# Minibinder interface review: a bacterial DUF6129 domain-containing protein

The target was a DUF6129 domain-containing protein from Bacteria.

Target sequence: MITTNQVNAIAAEIEALGVDESTISVLRQQYQSIHFTYCMDDDLPNNTPVIEHKDFNLYLVDGREHCLCLTNDYEAATGIVVAEVIAD

Starting design: QKEYDKLFKKFEETLKKNIGSSPDNIKLIFIIFIDYFFDQAEPDVLSEVLTKLEKIFKKYEHYLSEKTKESLKSFFKRAIKRKLKRKKKKKQ

The two are predicted to dock like this:
Amino acid sequence: MITTNQVNAIAAEIEALGVDESTISVLRQQYQSIHFTYCMDDDLPNNTPVIEHKDFNLYLVDGREHCLCLTNDYEAATGIVVAEVIAD
Amino acid sequence: QKEYDKLFKKFEETLKKNIGSSPDNIKLIFIIFIDYFFDQAEPDVLSEVLTKLEKIFKKYEHYLSEKTKESLKSFFKRAIKRKLKRKKKKKQ
């Protein structure tokens, strides 16, 4: 399970460090129980993010027992997708 | 390595269990596993990892729309470019 406090803290850290691979590496080390995926927001299926930001969105992933789907249920969540938003 | 073999087995098992679900979930499975493999892959096994990923993609591509296949190919190309860019920075 993932908490709202964790998601908010992760979002703040991404705001401070920037949206890139080095930030994802830091998050992976800090939150070893959470699986992080880095992609472009346009790569993802249509879903409501749990964090909306100018430069990125965060989505929760339910990855329990071969289930891999986007979720908004924090109790079901095992992972986070950090989806980069590119402005023109 | 045997660790990569276990991960590829899990990847294919997850795909098989989700073939009957939505195409969006299949696409998400590819994105999550491809990102994970590129994060974990050592430089000396990268070619082998790429070959196996391509084989799995070709095996399951007929379950995907043309839009989804194009999207995944684009994602895969970007992941390769990021991985190669990291190699250049370490070289100095």

All structures and binding outcomes here were predicted by a computer model assessing the interface, and none was measured.

## The target's Y38 strand and L68 loop

The first step combined E13K, I29M, D35E and R82Q. E13 had grazed target H66, I29 rested on target L68, and R82 lay against target E21 and Y38. D35 had touched target T37, paired with R28 and hydrogen-bonded to the Y38 backbone. Predicted binding was reduced, and the starting design remained the current lead. E35 kept the salt bridge but lost the backbone bond, while M29 and Q82 only brushed their partners. Any of these losses could have contributed.

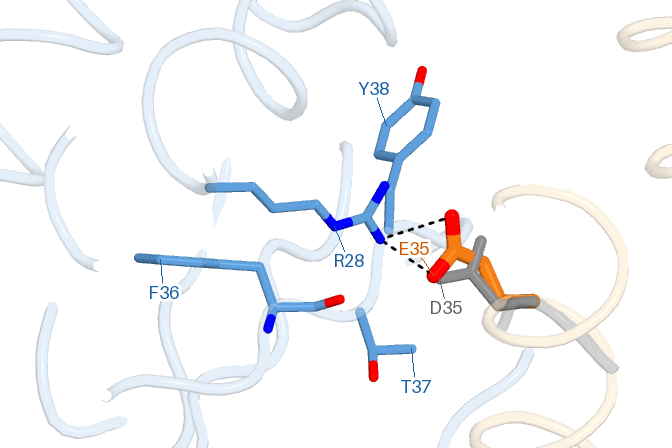
D35E beside target R28, T37 and Y38, with the old side chain gray, the new one orange and target residues blue. Throughout, dashed lines are the polar contacts of just the one model drawn; the text counts only contacts that most of the models share.

Next came K17H, L28A, I29Q and D39E. K17 had leaned on target H66, L28 on C69 and L70, and I29 on L68, while D39 paired with target R28. This variant ranked worse. A28 touched target P45 instead, H17 made no lasting contact, and binder N18 lost its bond to the target H66 backbone. Removing hydrophobic bulk probably loosened the hold on this loop.

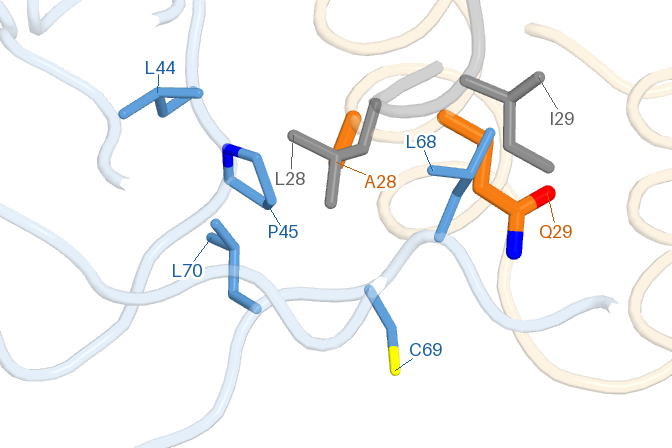
L28A and I29Q near target P45, L68, C69 and L70.

N25W, D35F and R86H replaced a light contact with target L68 and C69, the aspartate bonded to target R28 and Y38, and a salt bridge to target E21. The predicted effect was strongly negative. The model could not place the binder reliably, leaving no contacts to interpret, though phenylalanine could have supplied neither of D35's polar bonds.

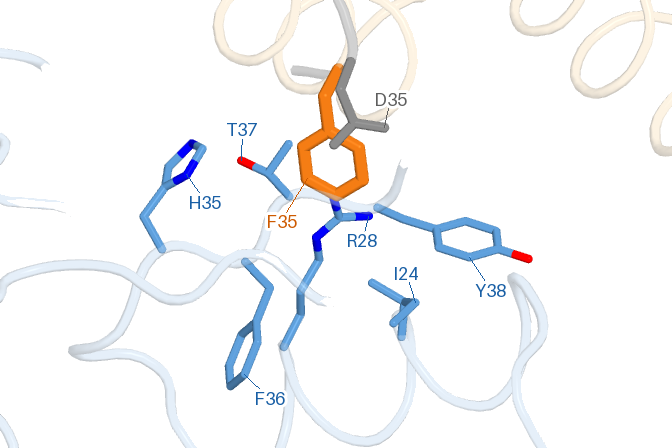
D35F near target R28, T37 and Y38, with the variant laid onto the earlier design's pose.

The fourth step made L7G, I19P, D24E and Y36G. L7 and I19 had no regular partners, D24 touched target P45, and Y36 lay on target H35. Predicted binding was essentially unchanged, so the current lead stayed. E24 still reached P45 and G36 touched nothing, suggesting that the tyrosine's contact was dispensable.

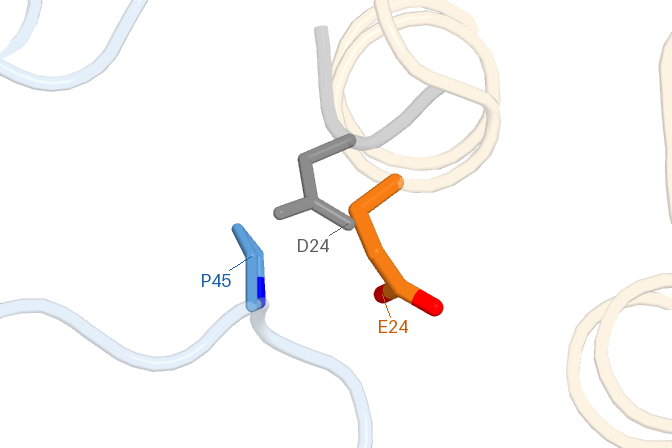
D24E next to target P45.

L28Y, D35I, F75N and R82G followed. L28 had sat on target C69 and L70, D35 had bonded to R28 and Y38, F75 had covered C39 and D43, and R82 had met E21 and Y38. The design ranked far worse. No dependable binding arrangement emerged, and with so much of the interface altered, no single mutation could be blamed.

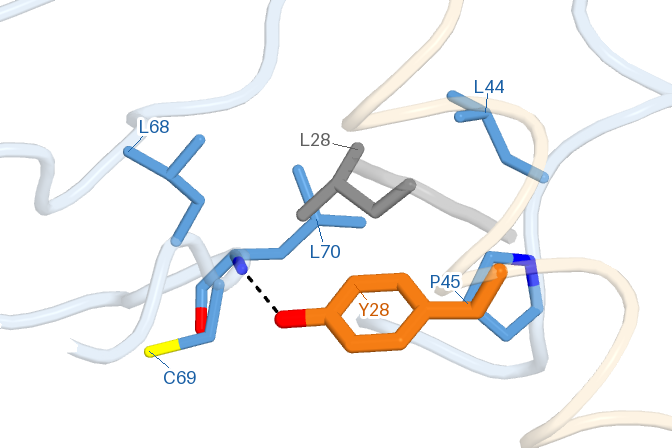
L28Y near target P45, L68, C69 and L70.

## The target's acidic residues and their neighbors

Step six introduced E13W, D24A, R78K and R82P. E13 had skimmed target H66 and D24 had touched P45. R78 had rested on target M40 and paired with D43, while R82 contacted target E21 and Y38. The modelled interaction became much weaker. Although W13 settled on H66, K78 lost the salt bridge and P82 left the interface. Proline lacks a backbone hydrogen-bond donor and may have distorted the binder's fourth helix.

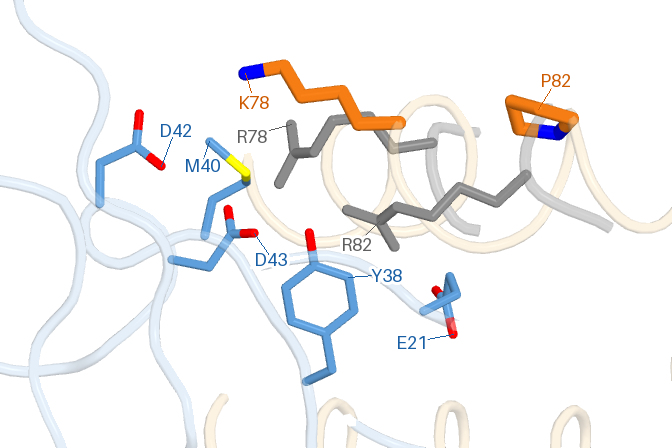
R78K and R82P near target E21, Y38, M40 and D43.

T14V, L28D, F33S and D39E changed residues that had contacted target H66 and L68, C69 and L70, L68 again, and R28, respectively. This design was predicted to bind far more weakly. Its placement was too uncertain to read, but putting a charge and a small polar group against a largely hydrophobic patch was a plausible cause.

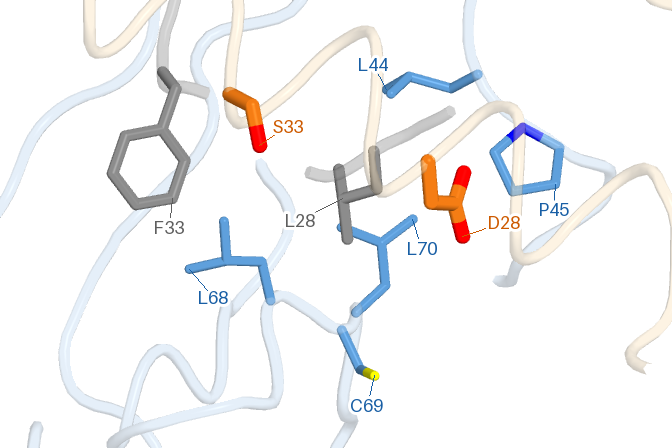
L28D and F33S near target L68, C69 and L70.

The following step made K17A, S21K, D39S and R78K. Binder S21 had no stable partner, whereas K17 met target H66, D39 paired with R28, and R78 engaged M40 and D43. The variant ranked about level with the current lead and was not kept. A17 and S39 made only glancing contacts, so D39's salt bridge appeared expendable. K78 held both M40 and D43 this time, which made R82P the stronger suspect in step six.

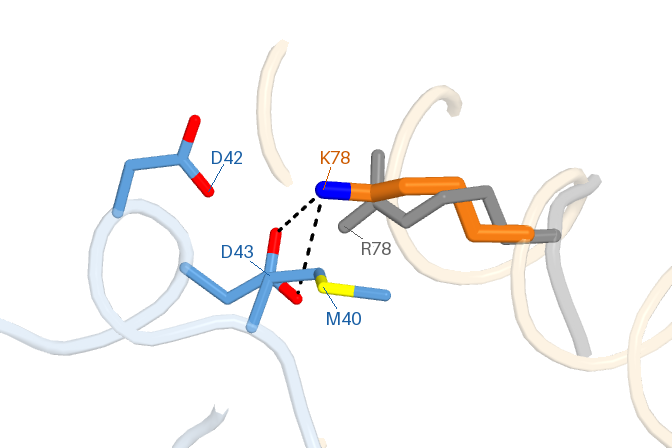
R78K beside target M40, D42 and D43.

Step nine combined D24E, D39A, S65T and R86F. D24 had touched target P45, binder S65 lay outside the interface, and D39 and R86 formed salt bridges with target R28 and E21, respectively. Predicted binding improved, and this became the current lead. E24 kept P45, A39 just brushed R28, and F86 lay across target E21 and S22, while binder D35 now sat near the like-charged E21. Aromatic packing may have been worth more than exposed ion pairs, which compete with water, but no mutation was isolated.

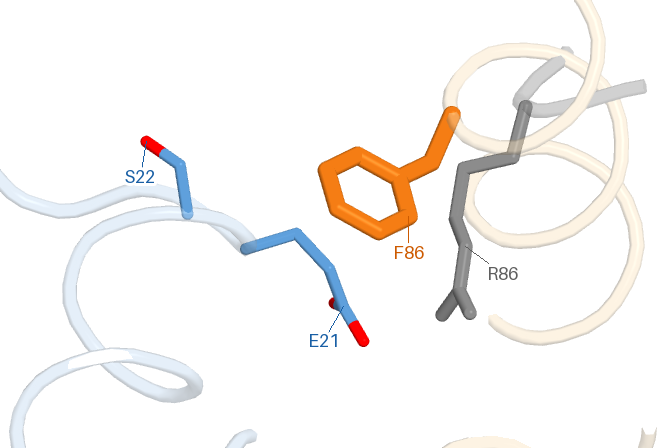
R86F against target E21 and S22.

## The target's H66 loop and adjoining sheet

P23S, N25Q and I32V came next. P23 had no consistent contact, N25 now hydrogen-bonded to the target L68 backbone, and I32 touched target T37, V61 and L68. The predicted effect was neutral, and the mutations were set aside. Q25 preserved the bond with its own amide, and V32 kept T37 and L68, so reaching V61 seemed unnecessary.

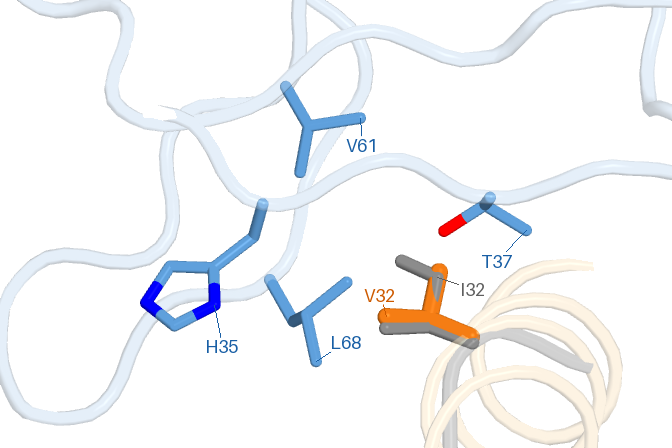
I32V near target T37, V61 and L68.

Of the residues changed by Q1S, K17A and K52R, only K17 had held a target contact, with H66. The modelled interaction grew stronger, and all three mutations entered the current lead. A17 still touched H66, while S1 and R52 stayed clear of the target. The contacts did not explain the gain, and K17A had earlier been part of a neutral step.

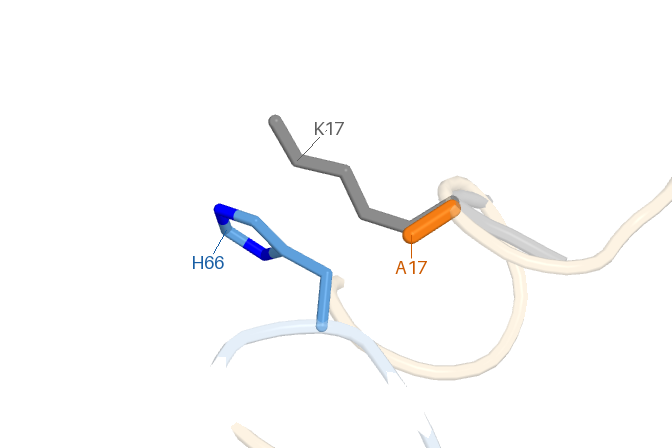
K17A beside target H66.

Step twelve made L28F, D35E and F75L. L28 had rested on target C69 and L70, and F75 on C39 and D43, while D35 bonded to target R28 and the Y38 backbone. Predicted binding fell sharply. F28 spread onto further target residues, including L44, V61 and V81, but E35 lost both polar bonds, L75 lost C39, and binder N25 released the L68 backbone. The larger ring may have shifted the binder, and its added packing did not rescue this combination.

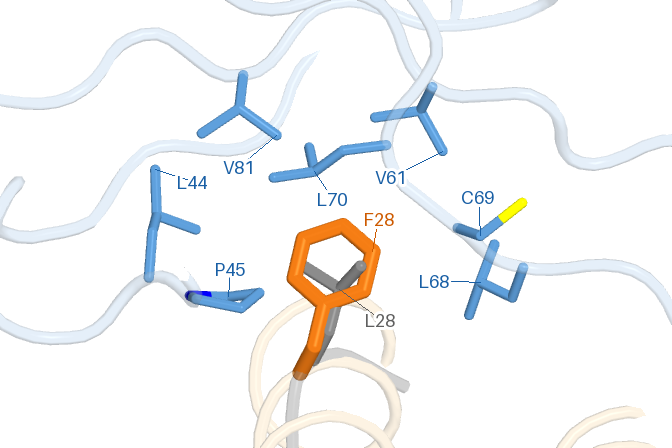
L28F among target L44, P45, V61, L68, C69, L70 and V81.

Y4L, I32V, Y36G and K91N followed. Y4 and K91 had no steady partners, I32 met target T37, V61 and L68, and Y36 leaned on target H35. This design ranked better and took over as the current lead. V32 gave up V61, G36 gave up H35, and binder L28 gained target L68. Smaller side chains may have let the second helix seat better, but I32V and Y36G had each appeared in neutral steps, leaving the cause uncertain.

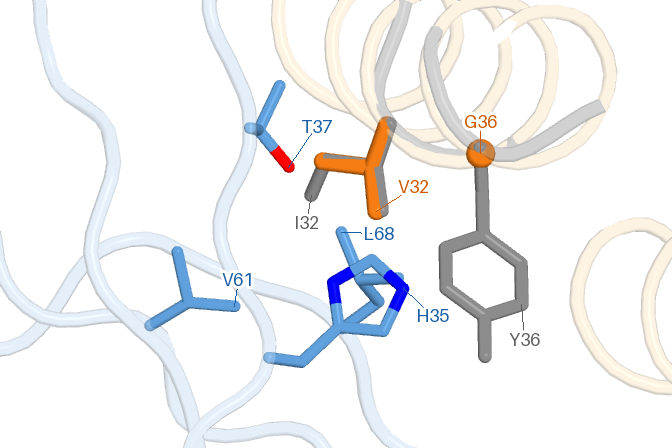
I32V and Y36G near target H35, T37, V61 and L68.

## The target's surface from R28 to P45

The next mutations were E24D, K27Y, D35H and R82N. E24 had grazed target P45, K27 had bonded to the D43 backbone, D35 had held R28 and Y38, and R82 had lain on E21 and Y38. The predicted effect was markedly negative. D24 and Y27 both met P45, and Y27 kept the backbone bond. H35 of the binder hydrogen-bonded to target E21 and R28 but lost the salt bridge and the Y38 backbone bond, and N82 no longer reached Y38. Binder I31 and V32 also slipped off target C39 and T37, suggesting a poorer fit along the strand.

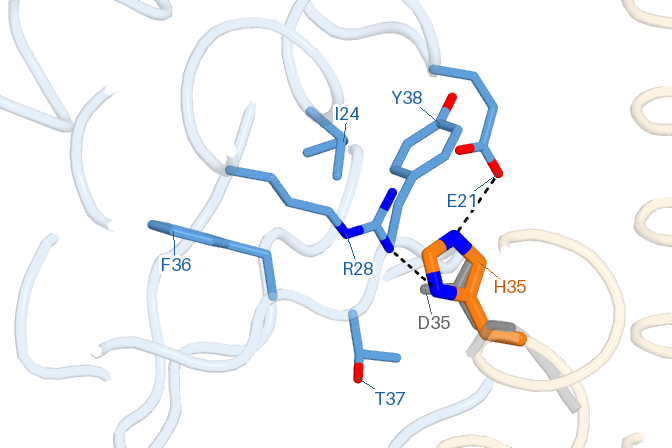
D35H near target E21, R28, T37 and Y38.

Step fifteen brought T14N, E24D, D35E and R78M. T14 had lightly touched target H66 and L68, and E24 P45. D35 had bonded to target R28 and Y38, and R78 had engaged M40 and D43. The result ranked much worse. N14 met H66 and E35 retained the aspartate's contacts, but uncharged M78 left the target, and binder N25 lost its backbone bond. The missing salt bridge to D43 probably mattered, and glutamate's extra length may have nudged the helix.

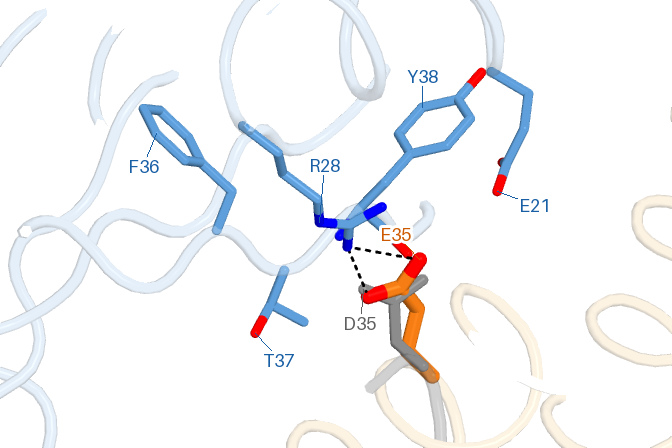
D35E near target E21, R28, T37 and Y38.

N18V, F75P, R78Y and F86Y were then applied. N18 had bonded to the target H66 backbone, F75 had covered C39 and D43, R78 had held M40 and D43, and F86 had lain on E21 and S22. The variant was predicted to bind much more weakly. Y86 kept its partners, and Y78 touched target C39 and M40 and hydrogen-bonded to E84. However, the R78 salt bridge and the backbone bonds from N18 and N25 were gone, and P75 lost C39. These losses, perhaps with a proline-bent helix, apparently outweighed the new contacts.

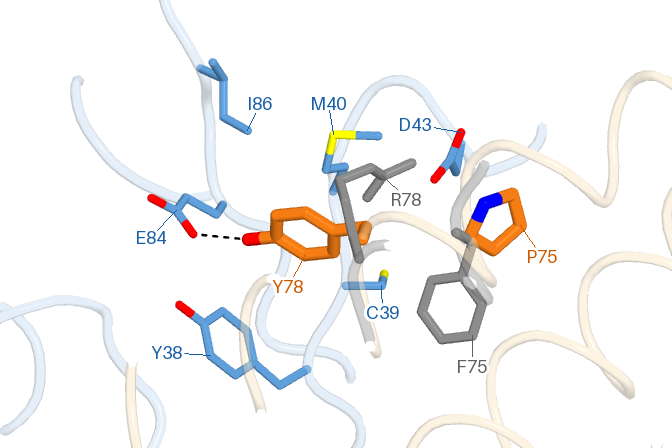
R78Y and F75P near target C39, M40, D43 and E84.

Another step combined E24F, D35E and F75I. E24 had skimmed target P45, D35 had bonded to R28 and Y38, and F75 had rested on C39 and D43. Predicted binding was greatly reduced. F24 reached target L44, N47 and L70, and E35 kept its bonds. Yet I75 lost C39, binder I31 came away from both C39 and D43, and N25 lost its backbone bond. The phenylalanine at 75 may have helped seat this region, although D35E remained a suspect too.

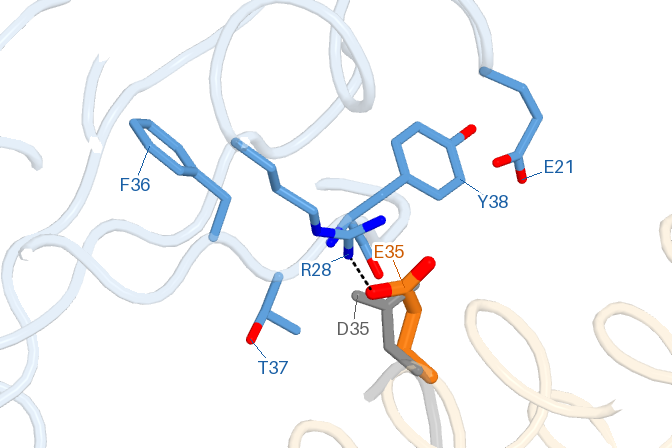
D35E beside target E21, R28, T37 and Y38.

## What the target wants from a binder

The best design came from step thirteen and carried the mutations of steps nine, eleven and thirteen. It ranked far better than the start, with a confidently predicted interface.

Final design: SKELDKLFKKFEETLKANIGSSPENIKLIFIVFIDGFFAQAEPDVLSEVLTRLEKIFKKYEHYLTEKTKESLKSFFKRAIKRKLKFKKKKNQ

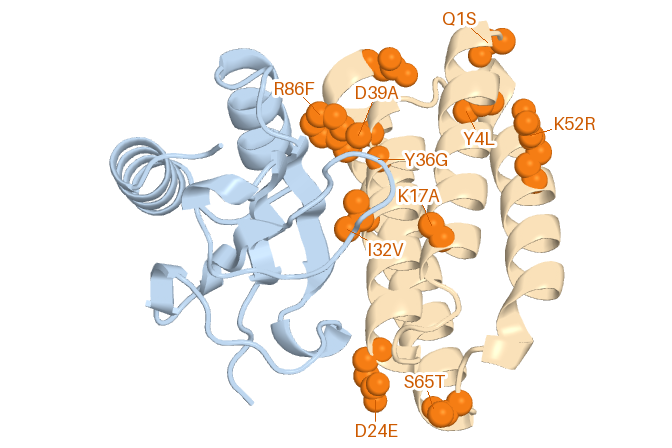
The whole final complex, with the target pale blue, the binder pale orange and side chains that differ from the start as orange spheres.

The predictions favored hydrophobic binder residues L28, I29, V32 and F33 around target L68, with L28 also covering C69 and L70, and I31 and F75 over target C39 and D43. Polar binder residues N18, N25 and K27 bonded to the target backbone at H66, L68 and D43, respectively.

They also favored a short acidic side chain at binder position 35, linking target R28 to the Y38 backbone, and a positive one at 78, facing target D43. Binder R82 lay along target E21 and Y38, and F86 over E21 and S22. Small residues sufficed at binder positions 17, 36 and 39.

The changes to avoid were replacing binder L28, D35, F75 or R82, removing the charge at 78, and placing proline in the fourth helix. Every variant with such a change ranked worse, even the conservative D35E, though each carried other mutations, so individual costs remained inferences.